An acidic protein surface with exposed hydrophobic patches poses a double problem for an antibody: it must cover the nonpolar side chains without leaving nearby carboxylates or backbone groups stripped of water and unpaired. The site considered here, on a translation elongation factor EFG/EF2 domain-containing protein from Actinomycetes, combined a strand edge, neighbouring helices and loops rich in glutamate and aspartate. All structures and binding outcomes were computational estimates, and none was measured.

The target sequence was: MTEPRRFPPHPIRGVHVLRVPRGNCAPYINVTLDFEPAPEGFVFEAVDGVLDDWEWPEDVPSFLNHLVAGIEEELRHEDYGVVVATRAVLRHARAHQVDSGEYSFMLGGKYAVQEALGRAFGLTRRERGLH

The starting antibody Fv was: VH: EVQLVESGGGLVQPGGSLRLSCAASGFTFRRYSMHWVRQAPGKGLEWVASILVPIGAASYADSVKGRFTISADTSKNTAYLQMNSLRAEDTAVYYCARDGSRRPLSINNIYLAYWGQGTLVTVSS VL: DIQMTQSPSSLSASVGDRVTITCRASQSVSFNYVAWYQQKPGKAPKLLIYSTSSLASGVPSRFSGSRSGTDFTLTISSLQPEDFATYYCQQNSGFLVLTFGQGTKVELK

Computed backbone of the complex, before any changes:
Amino acid sequence: MTEPRRFPPHPIRGVHVLRVPRGNCAPYINVTLDFEPAPEGFVFEAVDGVLDDWEWPEDVPSFLNHLVAGIEEELRHEDYGVVVATRAVLRHARAHQVDSGEYSFMLGGKYAVQEALGRAFGLTRRERGLH
Amino acid sequence: EVQLVESGGGLVQPGGSLRLSCAASGFTFRRYSMHWVRQAPGKGLEWVASILVPIGAASYADSVKGRFTISADTSKNTAYLQMNSLRAEDTAVYYCARDGSRRPLSINNIYLAYWGQGTLVTVSS
Amino acid sequence: DIQMTQSPSSLSASVGDRVTITCRASQSVSFNYVAWYQQKPGKAPKLLIYSTSSLASGVPSRFSGSRSGTDFTLTISSLQPEDFATYYCQQNSGFLVLTFGQGTKVELK
Repeated sequence: MTEPRRFPPHPIRGVHVLRVPRGNCAPYINVTLDFEPAPEGFVFEAVDGVLDDWEWPEDVPSFLNHLVAGIEEELRHEDYGVVVATRAVLRHARAHQVDSGEYSFMLGGKYAVQEALGRAFGLTRRERGLH
Repeated sequence: EVQLVESGGGLVQPGGSLRLSCAASGFTFRRYSMHWVRQAPGKGLEWVASILVPIGAASYADSVKGRFTISADTSKNTAYLQMNSLRAEDTAVYYCARDGSRRPLSINNIYLAYWGQGTLVTVSS
Repeated sequence: DIQMTQSPSSLSASVGDRVTITCRASQSVSFNYVAWYQQKPGKAPKLLIYSTSSLASGVPSRFSGSRSGTDFTLTISSLQPEDFATYYCQQNSGFLVLTFGQGTKVELK
């Protein structure tokens, strides 16, 4: 019997998601994540200093919760078929006062997972057409 | 050695105020989260408030929102719980605790590896 | 807020018994972790298990933690006299938001 693939199978570092708005409809996204093997489940960590310079520290809990939710929701997607055993480490994040928010951080998490899965396995999200 | 020492408990009338302190030593205080957990006589543990010391971001249980304020002073390696508008149901032993992460700081997997001895707050007429 | 429902609220057992305590999380993200604490009368809680199944330093190997779906279990494989205590589960239900179970008192016969 073939065991399900574990995500990540090896460290995947420097996953940088950068989206710069072209108008009022697009979010600003700028996050850098590492994905590393963990014994089981999912843990999210932040390196020293990444949180120290946020201009709006009152937004940190909500923005990070949505970043984590985006990562977890994307990893749960049926099409990938992976066993989640993941340590995600936030290396850098930047927010824009107008163009960042809960939704932009959730998208950042989803896009980071898509990129990391591509590096690890060549996986894509097929059922929604998102790439 | 990690040490956490609470102080500031005592008897207070309803509607009164009290400030608890948690003096910390044996670790780099500014890199951790600090937490207050209380236990009413004969009851279970109830989370009260938490603070992420590096940035001062705080969260509170619904039962204390608007009345209690958690803070940290990195120059004194001390966390505080300012308790205002105290009620009889706030009577409890109050523990401070530090998360168990060494580094990097965990955001979604906080567990309380180090606890103080507790300080008793009694709110009584 | 996410709640932890812990059961049983109390139990009596003999030395050598296998003891199982369960916490059920209300709806949450599927990858949550749970910690388990032991508390003896008049003392601060002590961490036993972190990250659902990892044994804290100095904790005897008769303690173990596991998960099935939203059900989290603490097991004491062979109860010892020093295991008389109250046990709590706890999860991190959001950024800096913690939730404890109601506790399980284990009484030694």

Binder residues carry HC or LC for the heavy or light chain, and residues without a prefix belong to the target. Numbering runs sequentially along each chain and follows no antibody scheme.

In the starting model, CDR-H3 lay along the target strand, with HC I107 and HC L105 making backbone hydrogen bonds to F44 and A46. HC R31 and HC R103 formed salt bridges with D48, while LC F31, LC Y33 and LC F95 supplied aromatic contacts. Each variant was made from, and compared with, the best design so far, called the reference, which was initially this starting design.

HC P54→R + HC S106→H ranked about the same as the reference. In CDR-H2, the proline had only grazed D52, whereas the arginine formed salt bridges with D48 and D52. In CDR-H3, the serine had lightly touched V43, F44 and E45, and the histidine packed against E45 and hydrogen-bonded to it. Exposed polar pairs often do little more than repay the cost of shedding water, which may explain why the new contacts brought no gain. Neither change was kept.

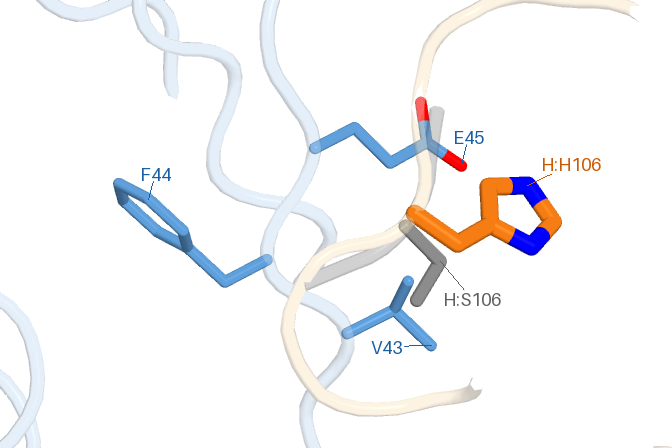
HC S106→H beside target V43, F44 and E45, with the old side chain gray, the new one orange and target residues blue. Here and below, any dashes link polar atoms that lie close in one sampled model; some don't hold up in repeat predictions, and the text doesn't count them.

LC F95→G ranked far worse. This CDR-L3 phenylalanine had rested on V60, P61 and L64 of a target helix, with a backbone hydrogen bond to N65. With glycine, the complex could not be modelled reliably. As the only change, it showed that the prediction depended heavily on this residue, probably because the ring covered a hydrophobic patch, although glycine may also have loosened the loop.

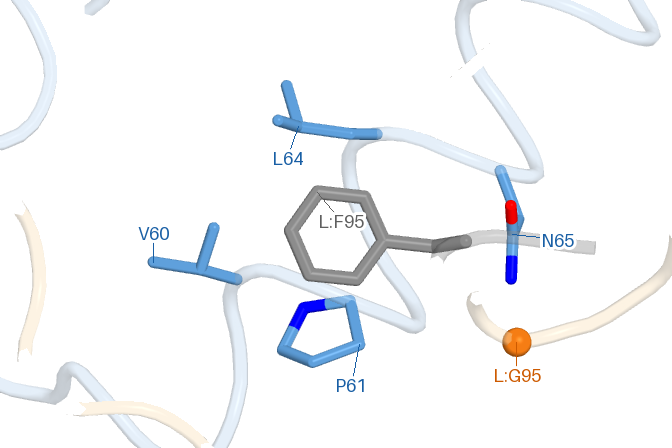
LC F95→G, laid onto the reference pose, with target V60, P61, L64 and N65.

HC I55→L + HC L105→P was expected to hurt binding greatly. HC I55 in CDR-H2 had packed on L51, and HC L105 had paired with the backbone of A46. No dependable pose emerged. Proline lacks an amide hydrogen and could have disrupted strand pairing, while leucine branches differently from isoleucine and could have fitted L51 less well. Either might have been responsible.

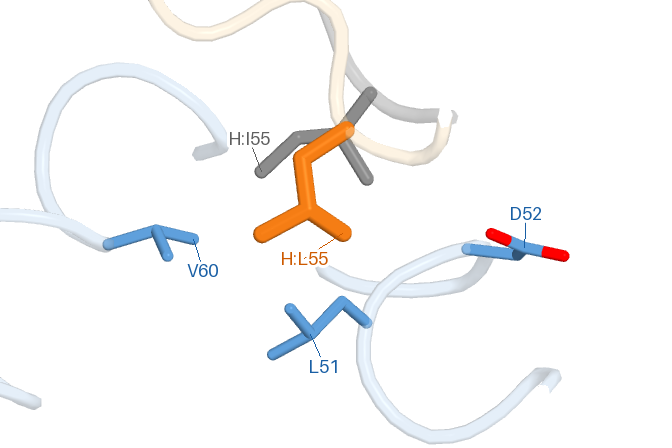
HC I55→L, overlaid on the reference pose, near target L51, D52 and V60.

HC A57→F + LC S53→L also ranked far below the reference. The CDR-H2 alanine had only brushed P57, and the CDR-L2 serine had hydrogen-bonded to E40. The variant's placement was uncertain, but plausibly the ring was too large for its space, or leucine left the carboxylate facing a side chain unable to bond to it.

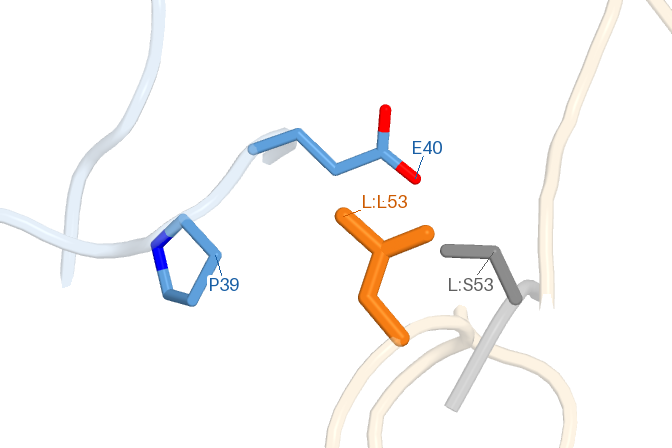
LC S53→L next to target P39 and E40.

HC A57→T + HC S106→H ranked much worse, and its new contacts could not be trusted. Both original residues had made only slight contact, with P57 and the strand edge respectively. Since the same histidine had been tolerated alongside HC P54→R, suspicion fell on the threonine. Little room at HC position 57 would fit both replacements tried there, though neither was tested alone.

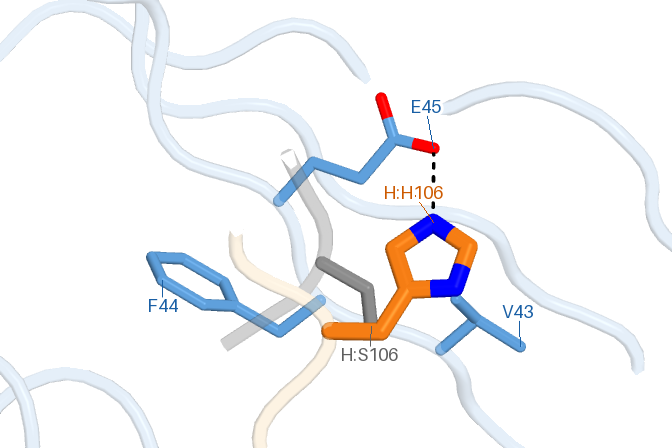
HC S106→H with target V43, F44 and E45.

LC T52→S + LC F95→S was expected to hurt substantially. The CDR-L2 threonine had made only glancing contact with E40, whereas the phenylalanine had covered the helix patch. The prediction settled on no clear arrangement. Serine is too small and polar to replace that ring, so its loss was the likelier cause, in line with the glycine result.

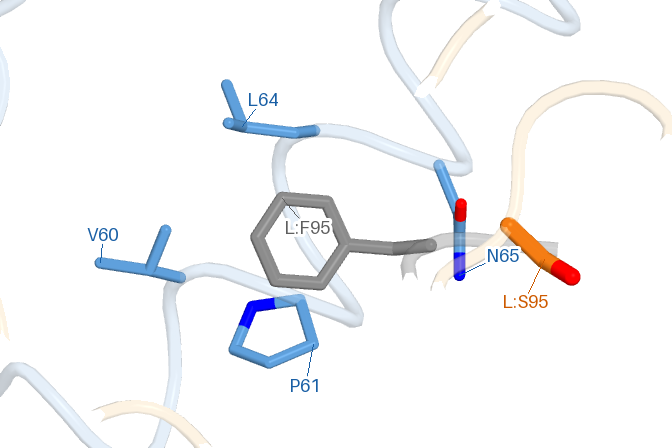
LC F95→S, superposed on the reference pose, facing target V60, P61, L64 and N65.

HC R31→N + HC I55→F ranked worse. Asparagine removed the CDR-H1 charge that had paired with D48, and phenylalanine put a broad ring where isoleucine had met L51. Lost attraction and poor fit were both reasonable explanations, and there was no reliable pose to help separate them.

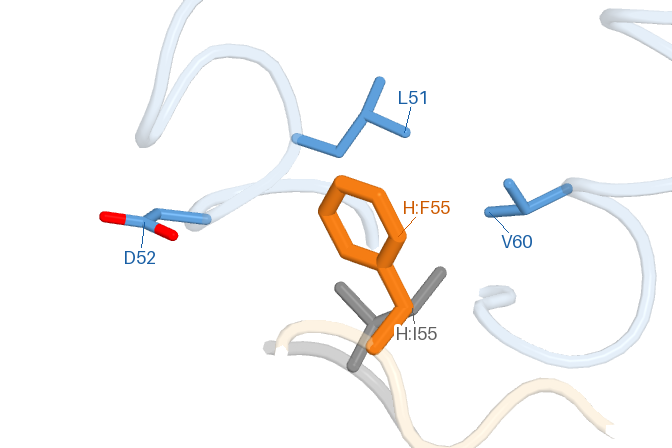
HC I55→F beside target L51, D52 and V60.

For HC I55→R + HC N108→D, the ranking was far worse. HC N108 in CDR-H3 had packed on V43 and F44 and hydrogen-bonded to the backbone of F42 and F44. Aspartate has a similar shape, but lacks the amide donor and brings negative charge to an acidic surface. Arginine, meanwhile, placed a charge at the nonpolar L51 contact. Both were plausible mismatches, though the binding mode remained unresolved.

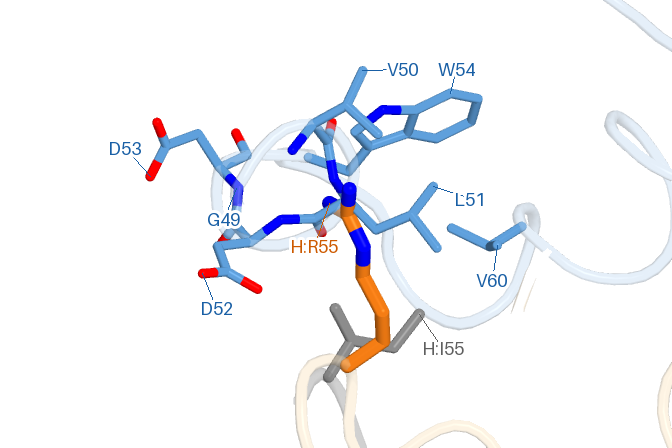
HC I55→R, laid onto the reference pose, among target residues G49 to W54 and V60.

LC Y33→E + LC F95→G was expected to hurt severely, and yielded no credible complex. The CDR-L1 tyrosine had hydrogen-bonded to the backbone of E40 and F42 while packing on G41, F42 and V43. Glutamate seemed a poor substitute so close to E40. However, LC F95→G had caused a large drop by itself, so this variant said little about the tyrosine.

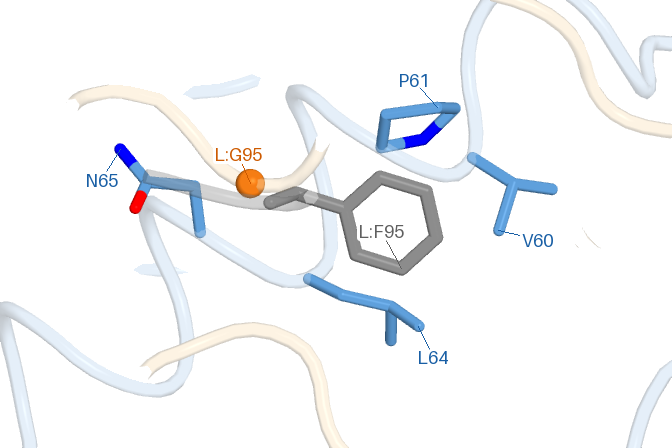
LC F95→G opposite target V60, P61, L64 and N65.

HC I107→A + LC F95→N ranked far worse as well. Besides its backbone bond, HC I107 had packed on F44 and L64, sharing the latter with LC F95. The two changes thus withdrew nonpolar bulk from adjoining parts of one surface. That probably explained the drop, but the pose was doubtful and the share due to each change unknown.

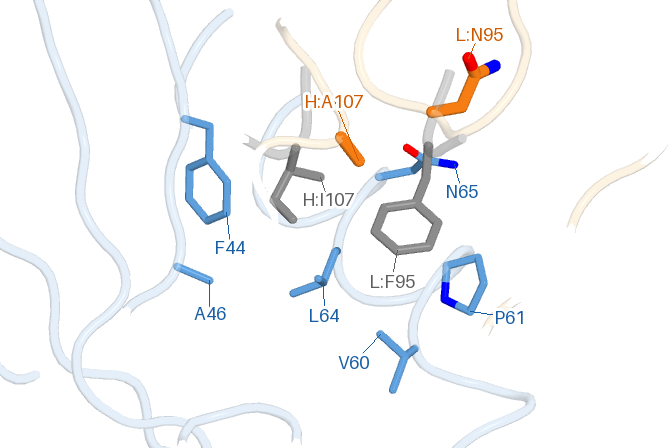
LC F95→N and HC I107→A, overlaid on the reference pose, with target F44, A46, V60, P61, L64 and N65.

HC S106→M + LC F31→W left the ranking essentially level. Methionine packed against E45, which serine had barely reached. In CDR-L1, tryptophan kept the phenylalanine's contacts with F42, E72, R76 and V84 and added G41. Both positions apparently had room for larger side chains, without a net reward for filling it. The starting design remained the reference.

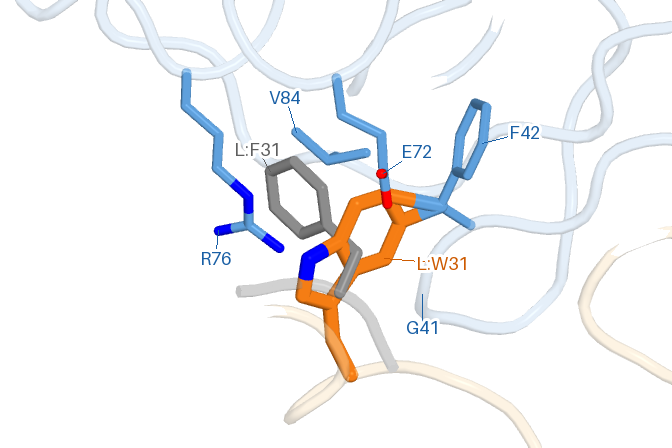
LC F31→W against target G41, F42, E72, R76 and V84.

HC L105→I ranked better. Isoleucine preserved the backbone hydrogen bond to A46 and also packed against that residue. Nearby, HC R103 gained salt bridges with E36 and E45 and packed on E45, while HC P104 lost its contact with E45. Beta-branched residues favor extended backbones, so isoleucine may have suited the strand pairing and helped reposition the loop. This variant became the reference.

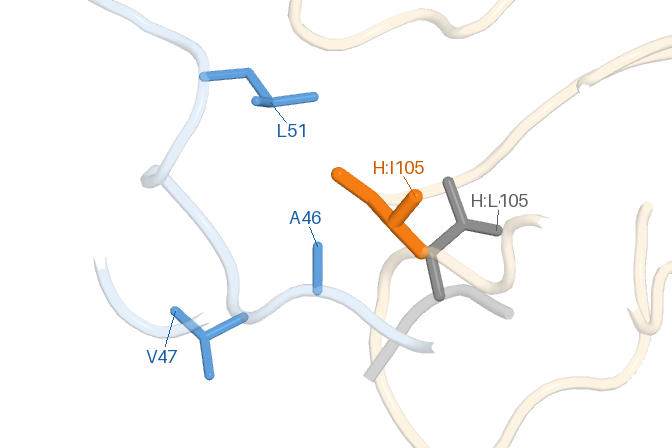
HC L105→I beside target A46, V47 and L51.

HC I55→V was expected to hurt. In the new reference, the isoleucine packed on L51 and V60; valine touched both and P57 as well. The contacts alone did not explain the decline. A side chain shorter by one carbon may have filled the space less snugly, and a need for isoleucine's particular shape would also fit the earlier variants at this position.

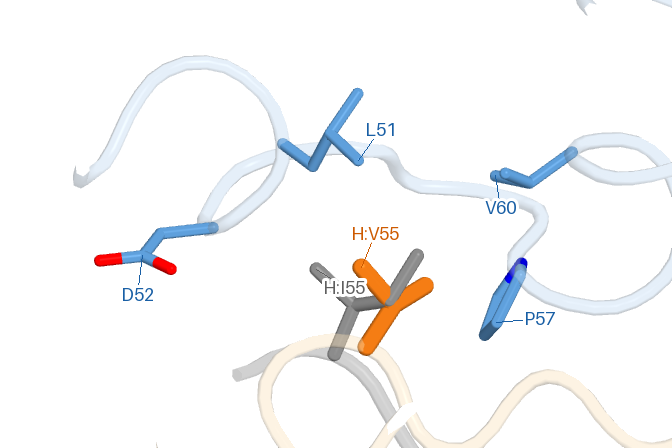
HC I55→V with target L51, D52, P57 and V60.

HC P104→R + LC N92→Q ranked above the reference. The proline had packed on D48, whereas arginine formed salt bridges with E36 and E45 and packed on E45, V47 and V89, despite approaching the positively charged R87. It took over the glutamates from HC R103, which lost those contacts. Elsewhere, HC R30 gained a salt bridge with D52, LC F31 reached L75, and LC F95 packed on N65. Neither residue at LC position 92 in CDR-L3 made steady contact with the target, so the arginine was the likelier contributor, though an indirect effect of glutamine remained possible. Both changes were carried forward.

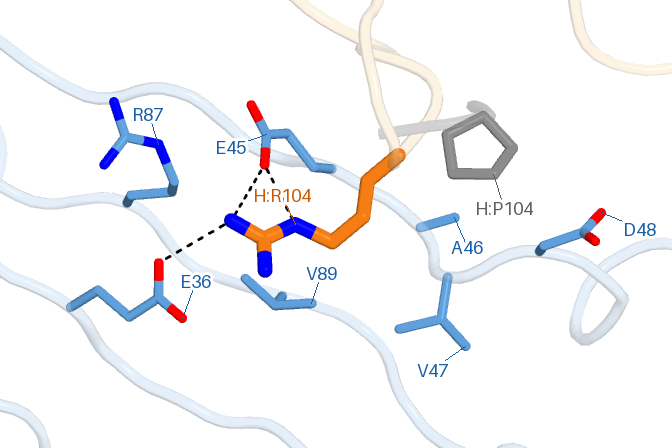
HC P104→R among target E36, E45, A46, V47, D48, R87 and V89.

HC P54→S + HC S106→P was expected to help. Like the residues they replaced, both made only slight contact, the serine with D52 and the proline with F44. The differences appeared around them: HC I105 regained packing on A46, and HC I107 added E45 and A46. Packing was lost between HC R104 and V47, LC T52 and E40, and LC F95 and N65. Proline may have steadied CDR-H3 between its two backbone-bonded residues, or serine may have relaxed CDR-H2. The pair entered the reference together.

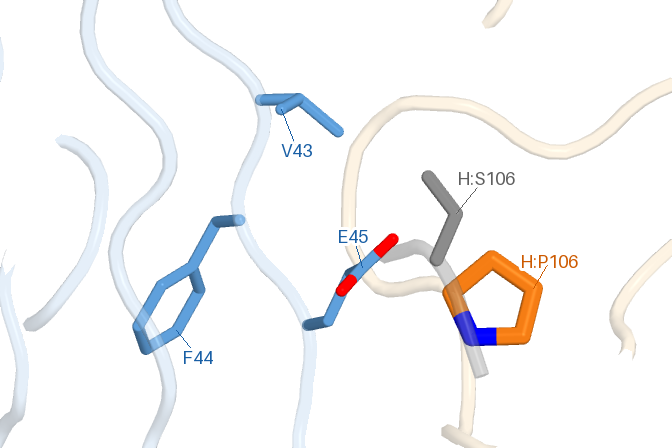
HC S106→P alongside target V43, F44 and E45.

With HC R31→K + LC S53→H, the ranking hardly moved. Lysine packed on D48 without making the arginine's salt bridge, and histidine retained the serine's hydrogen bond to E40. Keeping a positive charge and a hydrogen-bonding group was perhaps sufficient, unlike in the earlier pairs that put asparagine or leucine at these positions. The reference stayed as it was.

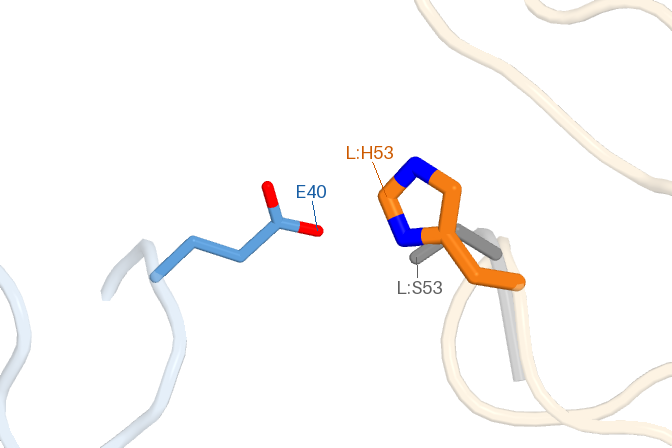
LC S53→H next to target E40.

HC R104→A ranked worse. Alanine still touched E45 but gave up the salt bridges with E36 and E45 and the packing on V89. It also removed a positive charge from beside R87 and R91, although HC R103 now lay near R87. This single change suggested that the arginine's favorable contacts outweighed its repulsions, and the arginine was retained.

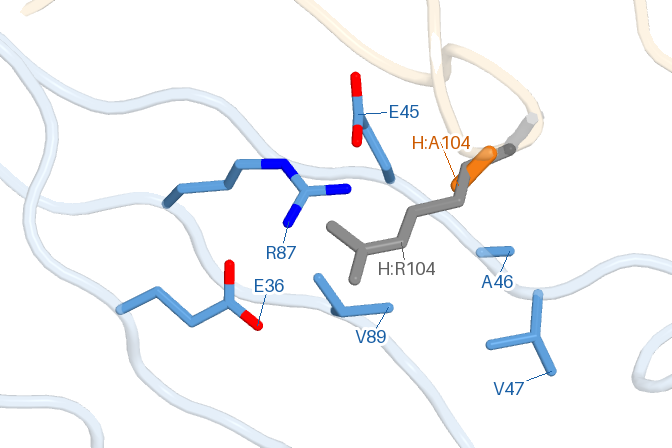
HC R104→A with target E36, E45, A46, V47, R87 and V89.

The best design overall carried HC P54→S + HC P104→R + HC L105→I + HC S106→P + LC N92→Q. It ranked far better than the start, and its interface was predicted with confidence.

Its sequence was: VH: EVQLVESGGGLVQPGGSLRLSCAASGFTFRRYSMHWVRQAPGKGLEWVASILVSIGAASYADSVKGRFTISADTSKNTAYLQMNSLRAEDTAVYYCARDGSRRRIPINNIYLAYWGQGTLVTVSS VL: DIQMTQSPSSLSASVGDRVTITCRASQSVSFNYVAWYQQKPGKAPKLLIYSTSSLASGVPSRFSGSRSGTDFTLTISSLQPEDFATYYCQQQSGFLVLTFGQGTKVELK

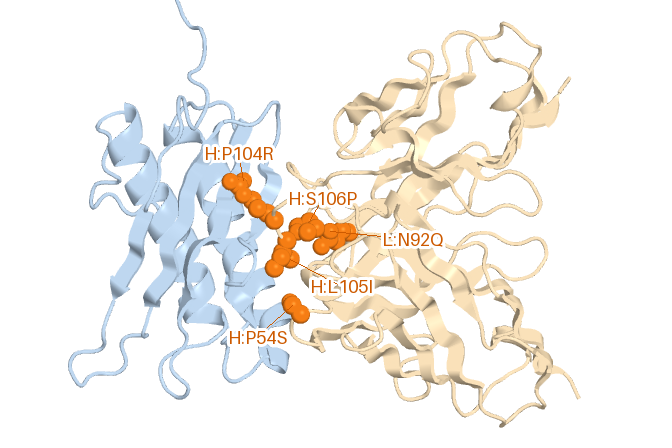
The final complex, with the target pale blue, the binder pale orange and side chains that differ from the start shown as orange spheres.

The predictions favored a binder that paired with the target's strand edge and covered the hydrophobic surface beside it. HC I105 and HC I107 supplied backbone bonds and branched nonpolar side chains at A46 and F44, while HC N108 and LC Y33 hydrogen-bonded to the adjoining backbone. Single changes supported isoleucine at HC 105, the aromatic ring of LC F95 over P61 and L64, isoleucine at HC 55 against L51 and V60, and arginine at HC 104 reaching E36 and E45. Paired changes gave weaker support for a small residue at HC 57, positive charge at HC 31 near D48, a hydrogen-bond donor at LC 53 for E40, an aromatic at LC 31, and proline at HC 106 together with serine at HC 54.

The clearest things to avoid were stripping the ring from LC 95 and shortening HC I55 or HC R104. Proline at HC 105, bulk at HC 57, alanine at HC 107 and acidic residues at HC 108 or LC 33 were suspect, but appeared only in pairs. Extra contacts did not by themselves improve predicted binding; the models favored closely fitting nonpolar side chains, intact backbone pairing and well-placed positive charge.